Designing a minibinder for phosphoribosylglycinamide formyltransferase

A surface that mixes arginines, serines and exposed backbone with oily side chains poses an awkward chemical problem. A binder gains by covering the oily parts, but any polar group it buries along the way loses its water and needs a new partner. This site on a Bacteroidales phosphoribosylglycinamide formyltransferase presented that problem to a 63-residue helical minibinder.

The target sequence: MKKIAILASGEGTNAERIIRYFSGHATVEVAVVIASRPTARVVERAHILNVPCEIIIPQDFAAGKGLEVLKSFKVDFVVLAGFLSRIPEDILHDYAHKIVNIHPSLLPKFGGKGMYGMHVHEAVLASGEHESGITIQYINEHYDQGDIIFQAKCPVLSDDTVETLAQRVHALEYTYYPQVIERLLSFPS

The starting binder: MMSSKDLELLEYKVSKVIMKEYKKGESKKGLRKLFYKEMKKYNPEKEDYAVLRDFLEEFLFYI

Predicted complex (target, then binder):
Amino acid sequence: MKKIAILASGEGTNAERIIRYFSGHATVEVAVVIASRPTARVVERAHILNVPCEIIIPQDFAAGKGLEVLKSFKVDFVVLAGFLSRIPEDILHDYAHKIVNIHPSLLPKFGGKGMYGMHVHEAVLASGEHESGITIQYINEHYDQGDIIFQAKCPVLSDDTVETLAQRVHALEYTYYPQVIERLLSFPS
Amino acid sequence: MMSSKDLELLEYKVSKVIMKEYKKGESKKGLRKLFYKEMKKYNPEKEDYAVLRDFLEEFLFYI
Repeated sequence: MKKIAILASGEGTNAERIIRYFSGHATVEVAVVIASRPTARVVERAHILNVPCEIIIPQDFAAGKGLEVLKSFKVDFVVLAGFLSRIPEDILHDYAHKIVNIHPSLLPKFGGKGMYGMHVHEAVLASGEHESGITIQYINEHYDQGDIIFQAKCPVLSDDTVETLAQRVHALEYTYYPQVIERLLSFPS
Repeated sequence: MMSSKDLELLEYKVSKVIMKEYKKGESKKGLRKLFYKEMKKYNPEKEDYAVLRDFLEEFLFYI
């Protein structure tokens, strides 16, 4: 049984989809959700879905509480799903090559500081790109520069708004992120 | 309490203003004042206000 932690800062819609996908799964278990904000709606989602949830604010994350929680739940793999805090050095060291993230663009395009959520979609629309998508990648201390695991594309339509593009990209996230996590963690039979 | 979609949009609108003034060199104290002004403008319900406040505090911690 491979145990994953899901780290989230906000609504937790990806976290919920991942939890539901692995419910009753033979080889992968969501052991804990870690929320970076006490008001993050992912906290209530985890409670409803009967997954343990820990709230760790940025100060406590930076002080080593995150690694302590990961070890106490015997986490094998760290999944970032709308996690807007920085991963501290102790976690980066102990979970080297075991941290994955999803970014709502076709990296290396539209990555970097401040490029998260709808800010990415605003930048894509302003650029005149005809395609957008998702990138799933490993995380190191240089975030948007980790090894790419998977990408999926969607069109950018001429009448798109930030909201309509966001919805289209969210659909890619919900479809592919759980499947990619499963592939990474599942052994061939 | 707002839907997840509406709250995401409001957080985007507020964060856009905060991040713009930060890039111009605005102080943490000034960014808190700006946040308060935005909250008066949108007047969100108590629970949604708390979500936006937690965004601000996390942002200020990392800058």

Every structure and outcome here was computed, and none was measured. Each trial mutated the reference, meaning the best binder so far.

Trial 1 was L9G+Y12N+F61L. In the binder's first helix, L9 touched target M118 and E163, while Y12 lay against M118, H119 and E122. In its third helix, F61 covered target P58 and Q59. The mutations left a far weaker predicted binder with no reliable placement on the target, plausibly because smaller side chains removed packing from both helices.

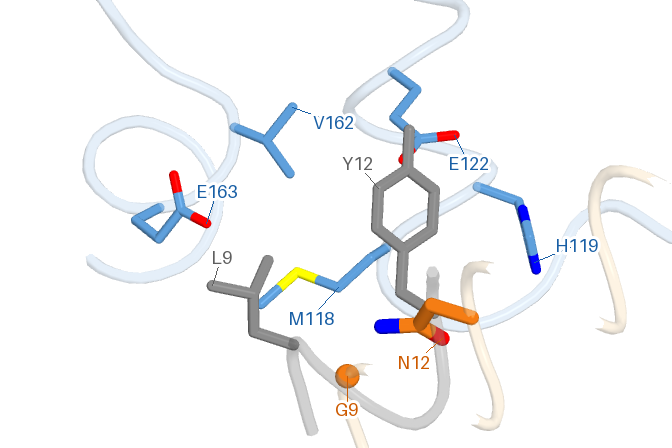
Y12N and L9G near target M118, H119, E122 and E163, with old side chains gray, new ones orange and target residues blue. Each close-up shows one of several predicted models, with close polar atoms joined by dashes; the text goes by what most predictions agree on, which may be fewer bonds.

Trial 2, E8Q+S15A+F61L, altered E8, which rested on target M118, and S15, which hydrogen-bonded to target H119, along with F61. Predicted affinity fell far below the reference, and the binding geometry became uncertain. Both trials so far shared F61L, which made it a suspect without isolating it.

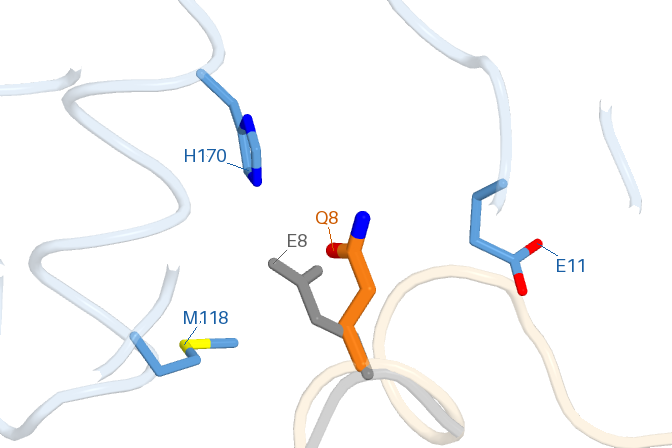
E8Q beside target E11, M118 and H170.

Trial 3 put R53M+F55M+E58V into the third helix. R53 had no lasting contact and F55 grazed target R37 and Y116, whereas E58 hydrogen-bonded to target S36 and S85 and formed a salt bridge with R37. The computed binding verdict was much worse, with no dependable pose. Valine can make none of those polar bonds, which offered a likely explanation.

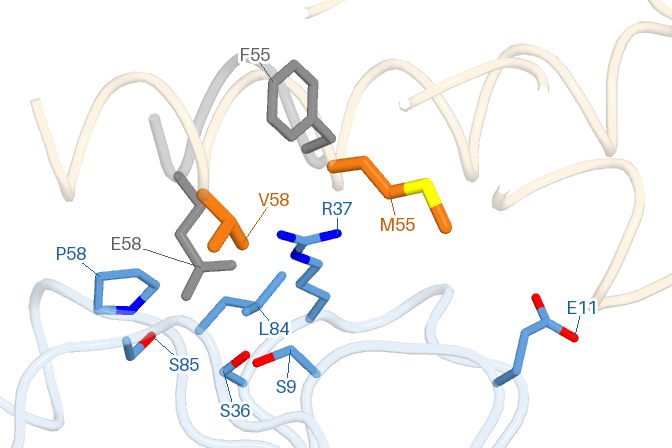
E58V and F55M near target S36, R37 and S85, with the variant laid onto the earlier design's pose.

Trial 4 was Y12F+M19L. Besides packing, Y12 hydrogen-bonded to target E122, and M19 touched target G114, Y116 and H119. The pair made a stronger predicted binder, which became the reference. F12 kept the ring's packing without the hydrogen bond, and L19 rested on H119. Elsewhere, binder E58 reached target L84 and binder Y62 bonded to target S85. Perhaps the hydroxyl at position 12 had not repaid the cost of shedding water, though either mutation could have been responsible.

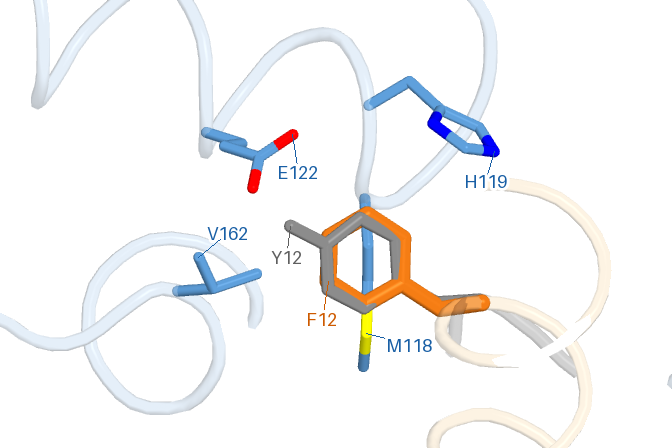
Y12F against target M118, H119, E122 and V162.

Trial 5 was M2Q+L7E+F61G. The backbone of M2 bonded to target R41, L7 brushed target E11 and R41, and F61 covered target P58, Q59 and A62. Modelled affinity dropped sharply, and no convincing complex emerged. Glycine removes the ring and tends to loosen helices, and either effect could have contributed.

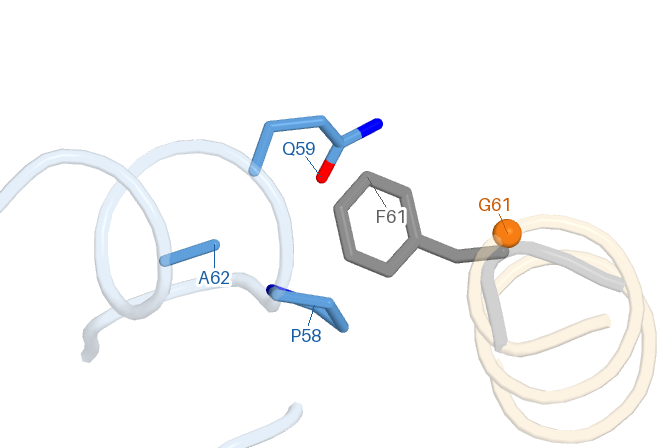
F61G near target P58, Q59 and A62, with the variant laid onto the earlier design's pose.

Trial 6 was D54Y+E58L+Y62Q. D54 hydrogen-bonded to the side chain and backbone of target T39, E58 engaged target S36, R37 and S85, and Y62 lay along target P58, S85 and R86. Predicted binding worsened greatly, leaving the pose unresolved. Removing both carboxylates probably dismantled much of the third helix's polar attachment.

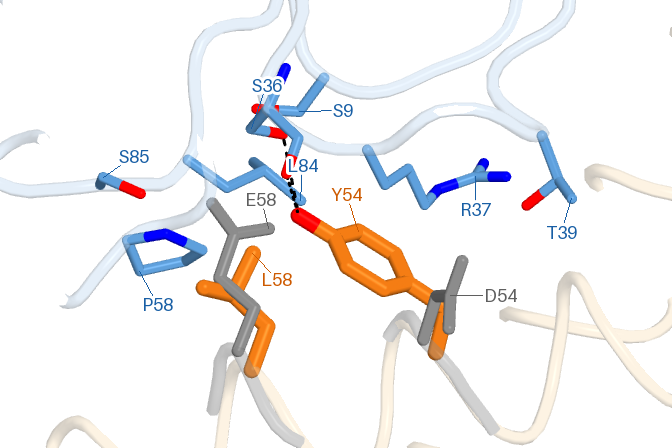
E58L and D54Y among target S36, R37, T39 and S85.

Trial 7, F55H+I63L, changed a ring lying against target R37 and a terminal residue with no persistent contact. The result was a stronger binder in the prediction, and it was carried forward. H55 stayed against R37 while adding packing and a hydrogen bond to target Y116. L63 skimmed target K113, and binder E58 gained a bond to target S9. Histidine may have suited this spot by combining a flat face with polar nitrogens.

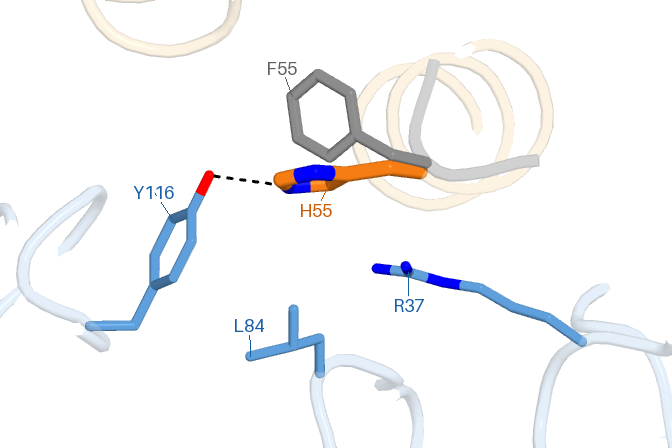
F55H beside target R37, L84 and Y116.

Trial 8 was K16I+Y22D+E58L. K16 formed a salt bridge with target E122, Y22 leaned on target K113, and E58 paired with target R37 amid the serines. Expected affinity was greatly diminished, and the binder could not be placed with confidence. Losing charge pairs on both helices was a plausible cause.

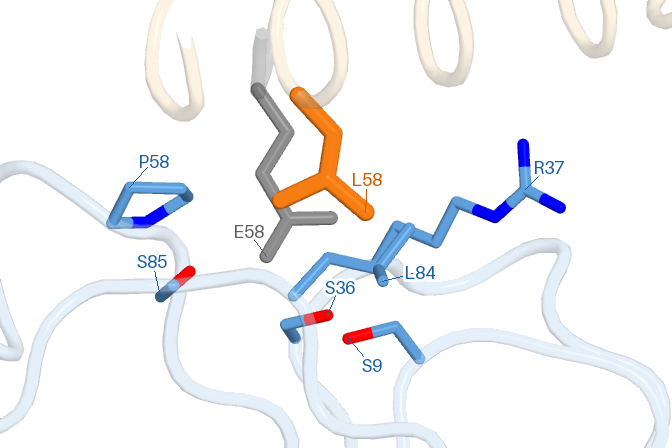
E58L among target S9, S36, R37 and S85.

Trial 9 was L9F+E57V+F59L. By now L9 only grazed target M118 and E163, E57 had no regular partner, and F59 brushed target K113. The computed verdict was improved binding, and this design became the reference. F9 settled on target M118 and L59 on target L84 and Y116, while V57 stayed out of contact. Binder Y62 traded target P58 and S85 for L84 and K113, and binder D54 gained a bond to the backbone of target T39. A closer hydrophobic fit probably helped, although no mutation was tested alone.

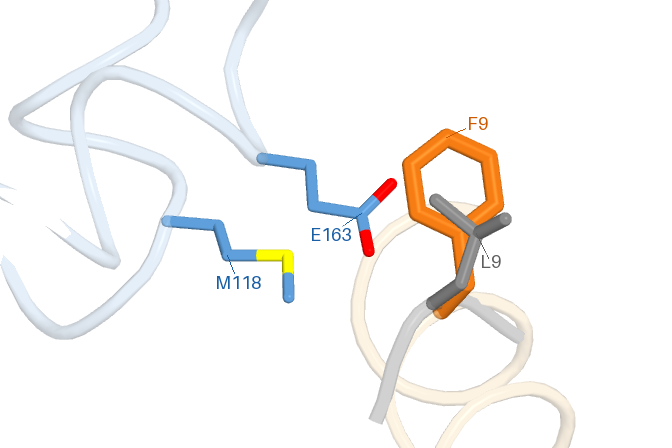
L9F near target M118 and E163.

Trial 10 was F12Y+A50I. F12 packed against target M118, H119, E122 and V162, and A50 scarcely reached target T39. These mutations left a weaker predicted binder. Y12 recovered the hydrogen bond to E122 but lost V162, and I50 remained marginal. Binder D54 and Y62 also lost bonds to target T39 and R86, respectively. Together with trial 4, this suggested that position 12 preferred a plain ring, even at the price of a hydrogen bond.

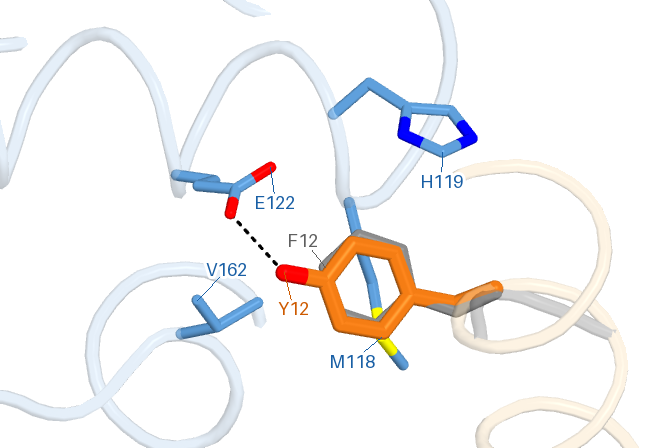
F12Y against target M118, H119, E122 and V162.

Trial 11, E58F+L59R, replaced the glutamate bonded to target S9, S36, R37 and S85 and the leucine on target L84 and Y116. Predicted affinity fell steeply, and the pose shifted. F58 lay against target S85, R86 and Y143, while R59 kept the leucine's partners and made a backbone bond to target G114. Binder E11 lost its salt bridge to R37. The bulky ring probably could not occupy the glutamate's polar niche.

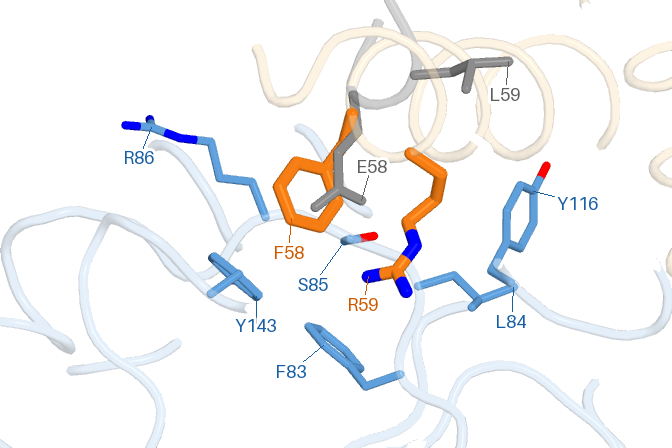
E58F and L59R near target L84, S85, R86, Y116 and Y143, with the old binder laid onto the new pose.

Trial 12 was F9W+H55E. F9 sat on target M118, and H55 touched target R37 and bonded to Y116. Binding worsened in the prediction. W9 reached target V162 as binder F12 lost it, hinting that the rings competed for space. E55 gave up Y116 and touched R37 without forming a salt bridge, while binder E11 lost its own bridge to that arginine. Another acid near R37 was apparently a poor exchange for histidine.

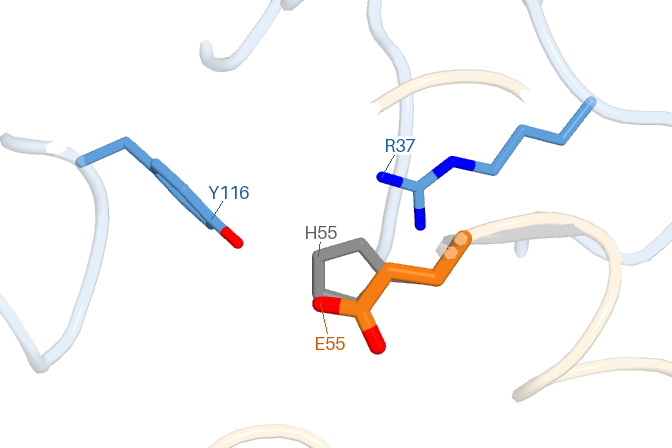
H55E beside target R37 and Y116.

Trial 13 was S4D+D54V. S4 hydrogen-bonded to target E11 and R41, and D54 nestled against target R37, P38 and T39. The pair left a much weaker predicted binder with no trustworthy pose. Valine's side chain could not reproduce the bonds to T39, and the new aspartate may have repelled target E11.

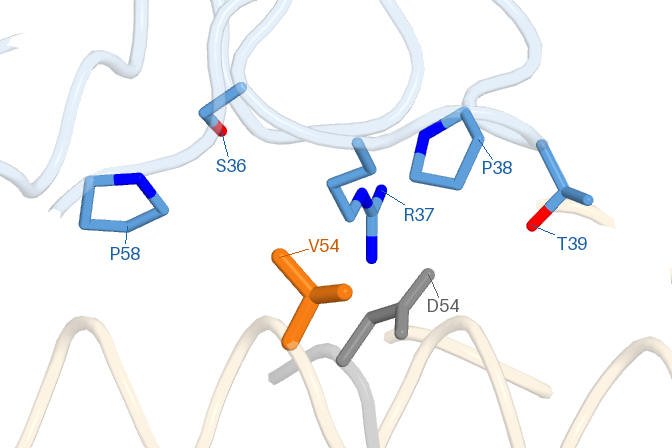
D54V near target R37, P38 and T39.

Trial 14, D54S+L63V, changed the same aspartate along with L63, which now lay against target K113 and bonded to it through the backbone. Computed affinity sank well below the reference, a large loss. S54 kept a bond to the side chain of target T39 but lost its backbone and P38, and V63 made no stable contact. Serine may have been too short to replace aspartate, though the loosened terminus could also have mattered.

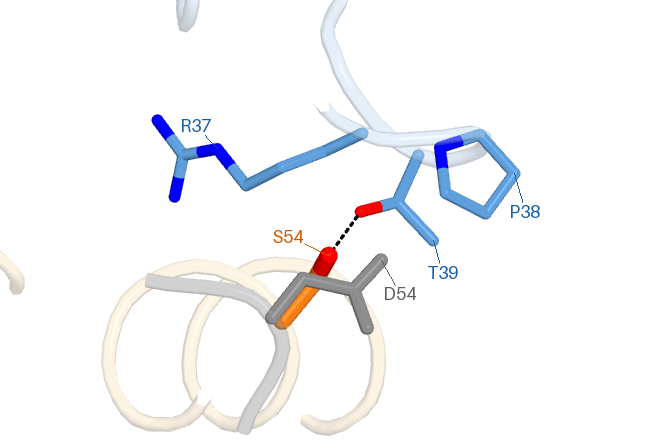
D54S against target R37, P38 and T39.

Trial 15 was Y22F+E58M, altering the ring on target K113 and the glutamate among the target's serines. The predicted verdict was far worse binding. F22 still touched K113, whereas M58 packed against target S9, R37 and L84 with none of the former polar bonds. Filling that space was apparently not enough.

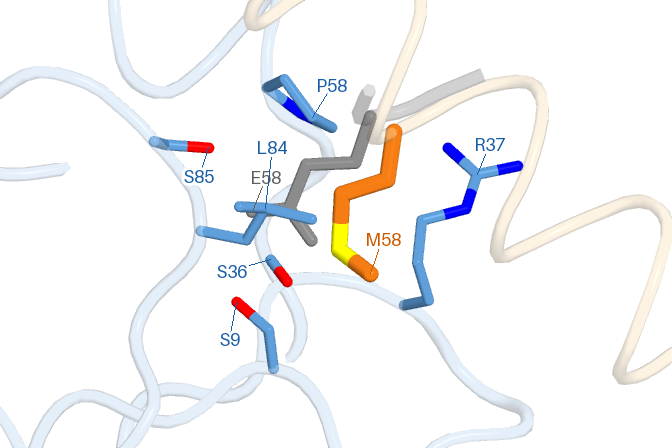
E58M among target S9, S36, R37, L84 and S85.

Trial 16 was E8H+E58Q. E8 rested on target M118, and E58 bridged to target R37 while bonding to S9, S36 and S85. The mutations left a far weaker predicted binder. H8 kept M118, and Q58 kept the serine side chains but lost the salt bridge and the bond to the S85 backbone. Binder Y22, L59 and L63 also lost packing. Because glutamine nearly matches glutamate in shape, the missing charge was a likely cause, though E8H could not be excluded.

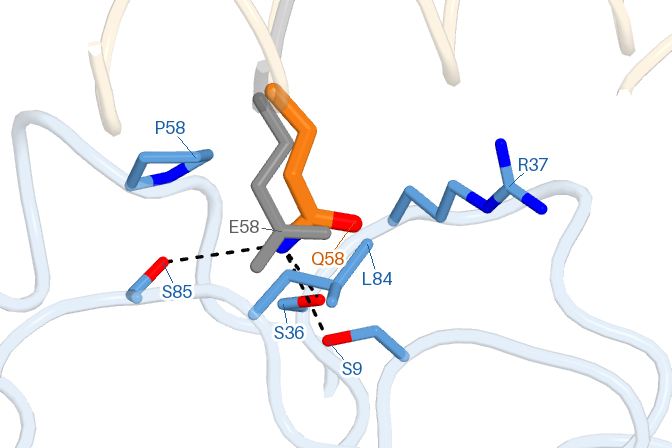
E58Q among target S9, S36, R37 and S85.

The best design overall came from trial 9 and carried L9F+Y12F+M19L+F55H+E57V+F59L+I63L. It was predicted to bind far better than the start, with a confidently modelled interface.

Its sequence: MMSSKDLEFLEFKVSKVILKEYKKGESKKGLRKLFYKEMKKYNPEKEDYAVLRDHLVELLFYL

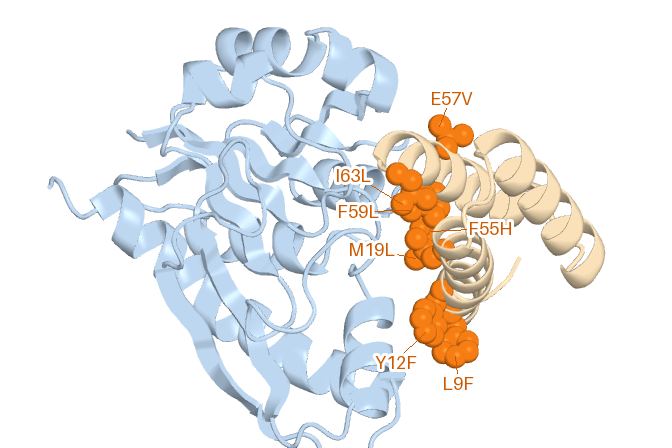
The whole final complex, with the target pale blue, the binder pale orange and side chains that differ from the start as orange spheres.

The predictions favored a binder with acidic anchors on its third helix: glutamate at 58 for target R37, S9, S36 and S85, and aspartate at 54 for target T39. Around them, they favored histidine at 55 for target Y116, leucine at 59 for target L84 and Y116, and phenylalanine at 61 over target P58, Q59 and A62. Binder Y62 and L63 extended that surface to target R86 and K113. On the first helix, the preferred design set phenylalanines at 9 and 12 against target M118, with S15 and L19 meeting target H119 and K16 pairing with target E122.

Since mutations always came in groups, these preferences remained inferences. The changes to avoid, by the same predictions, were shrinking binder F61, enlarging the rings at 9 and 12, putting an acid at 55 and, most consistently, replacing the carboxylate at 54 or 58 with a neutral side chain, even a polar one.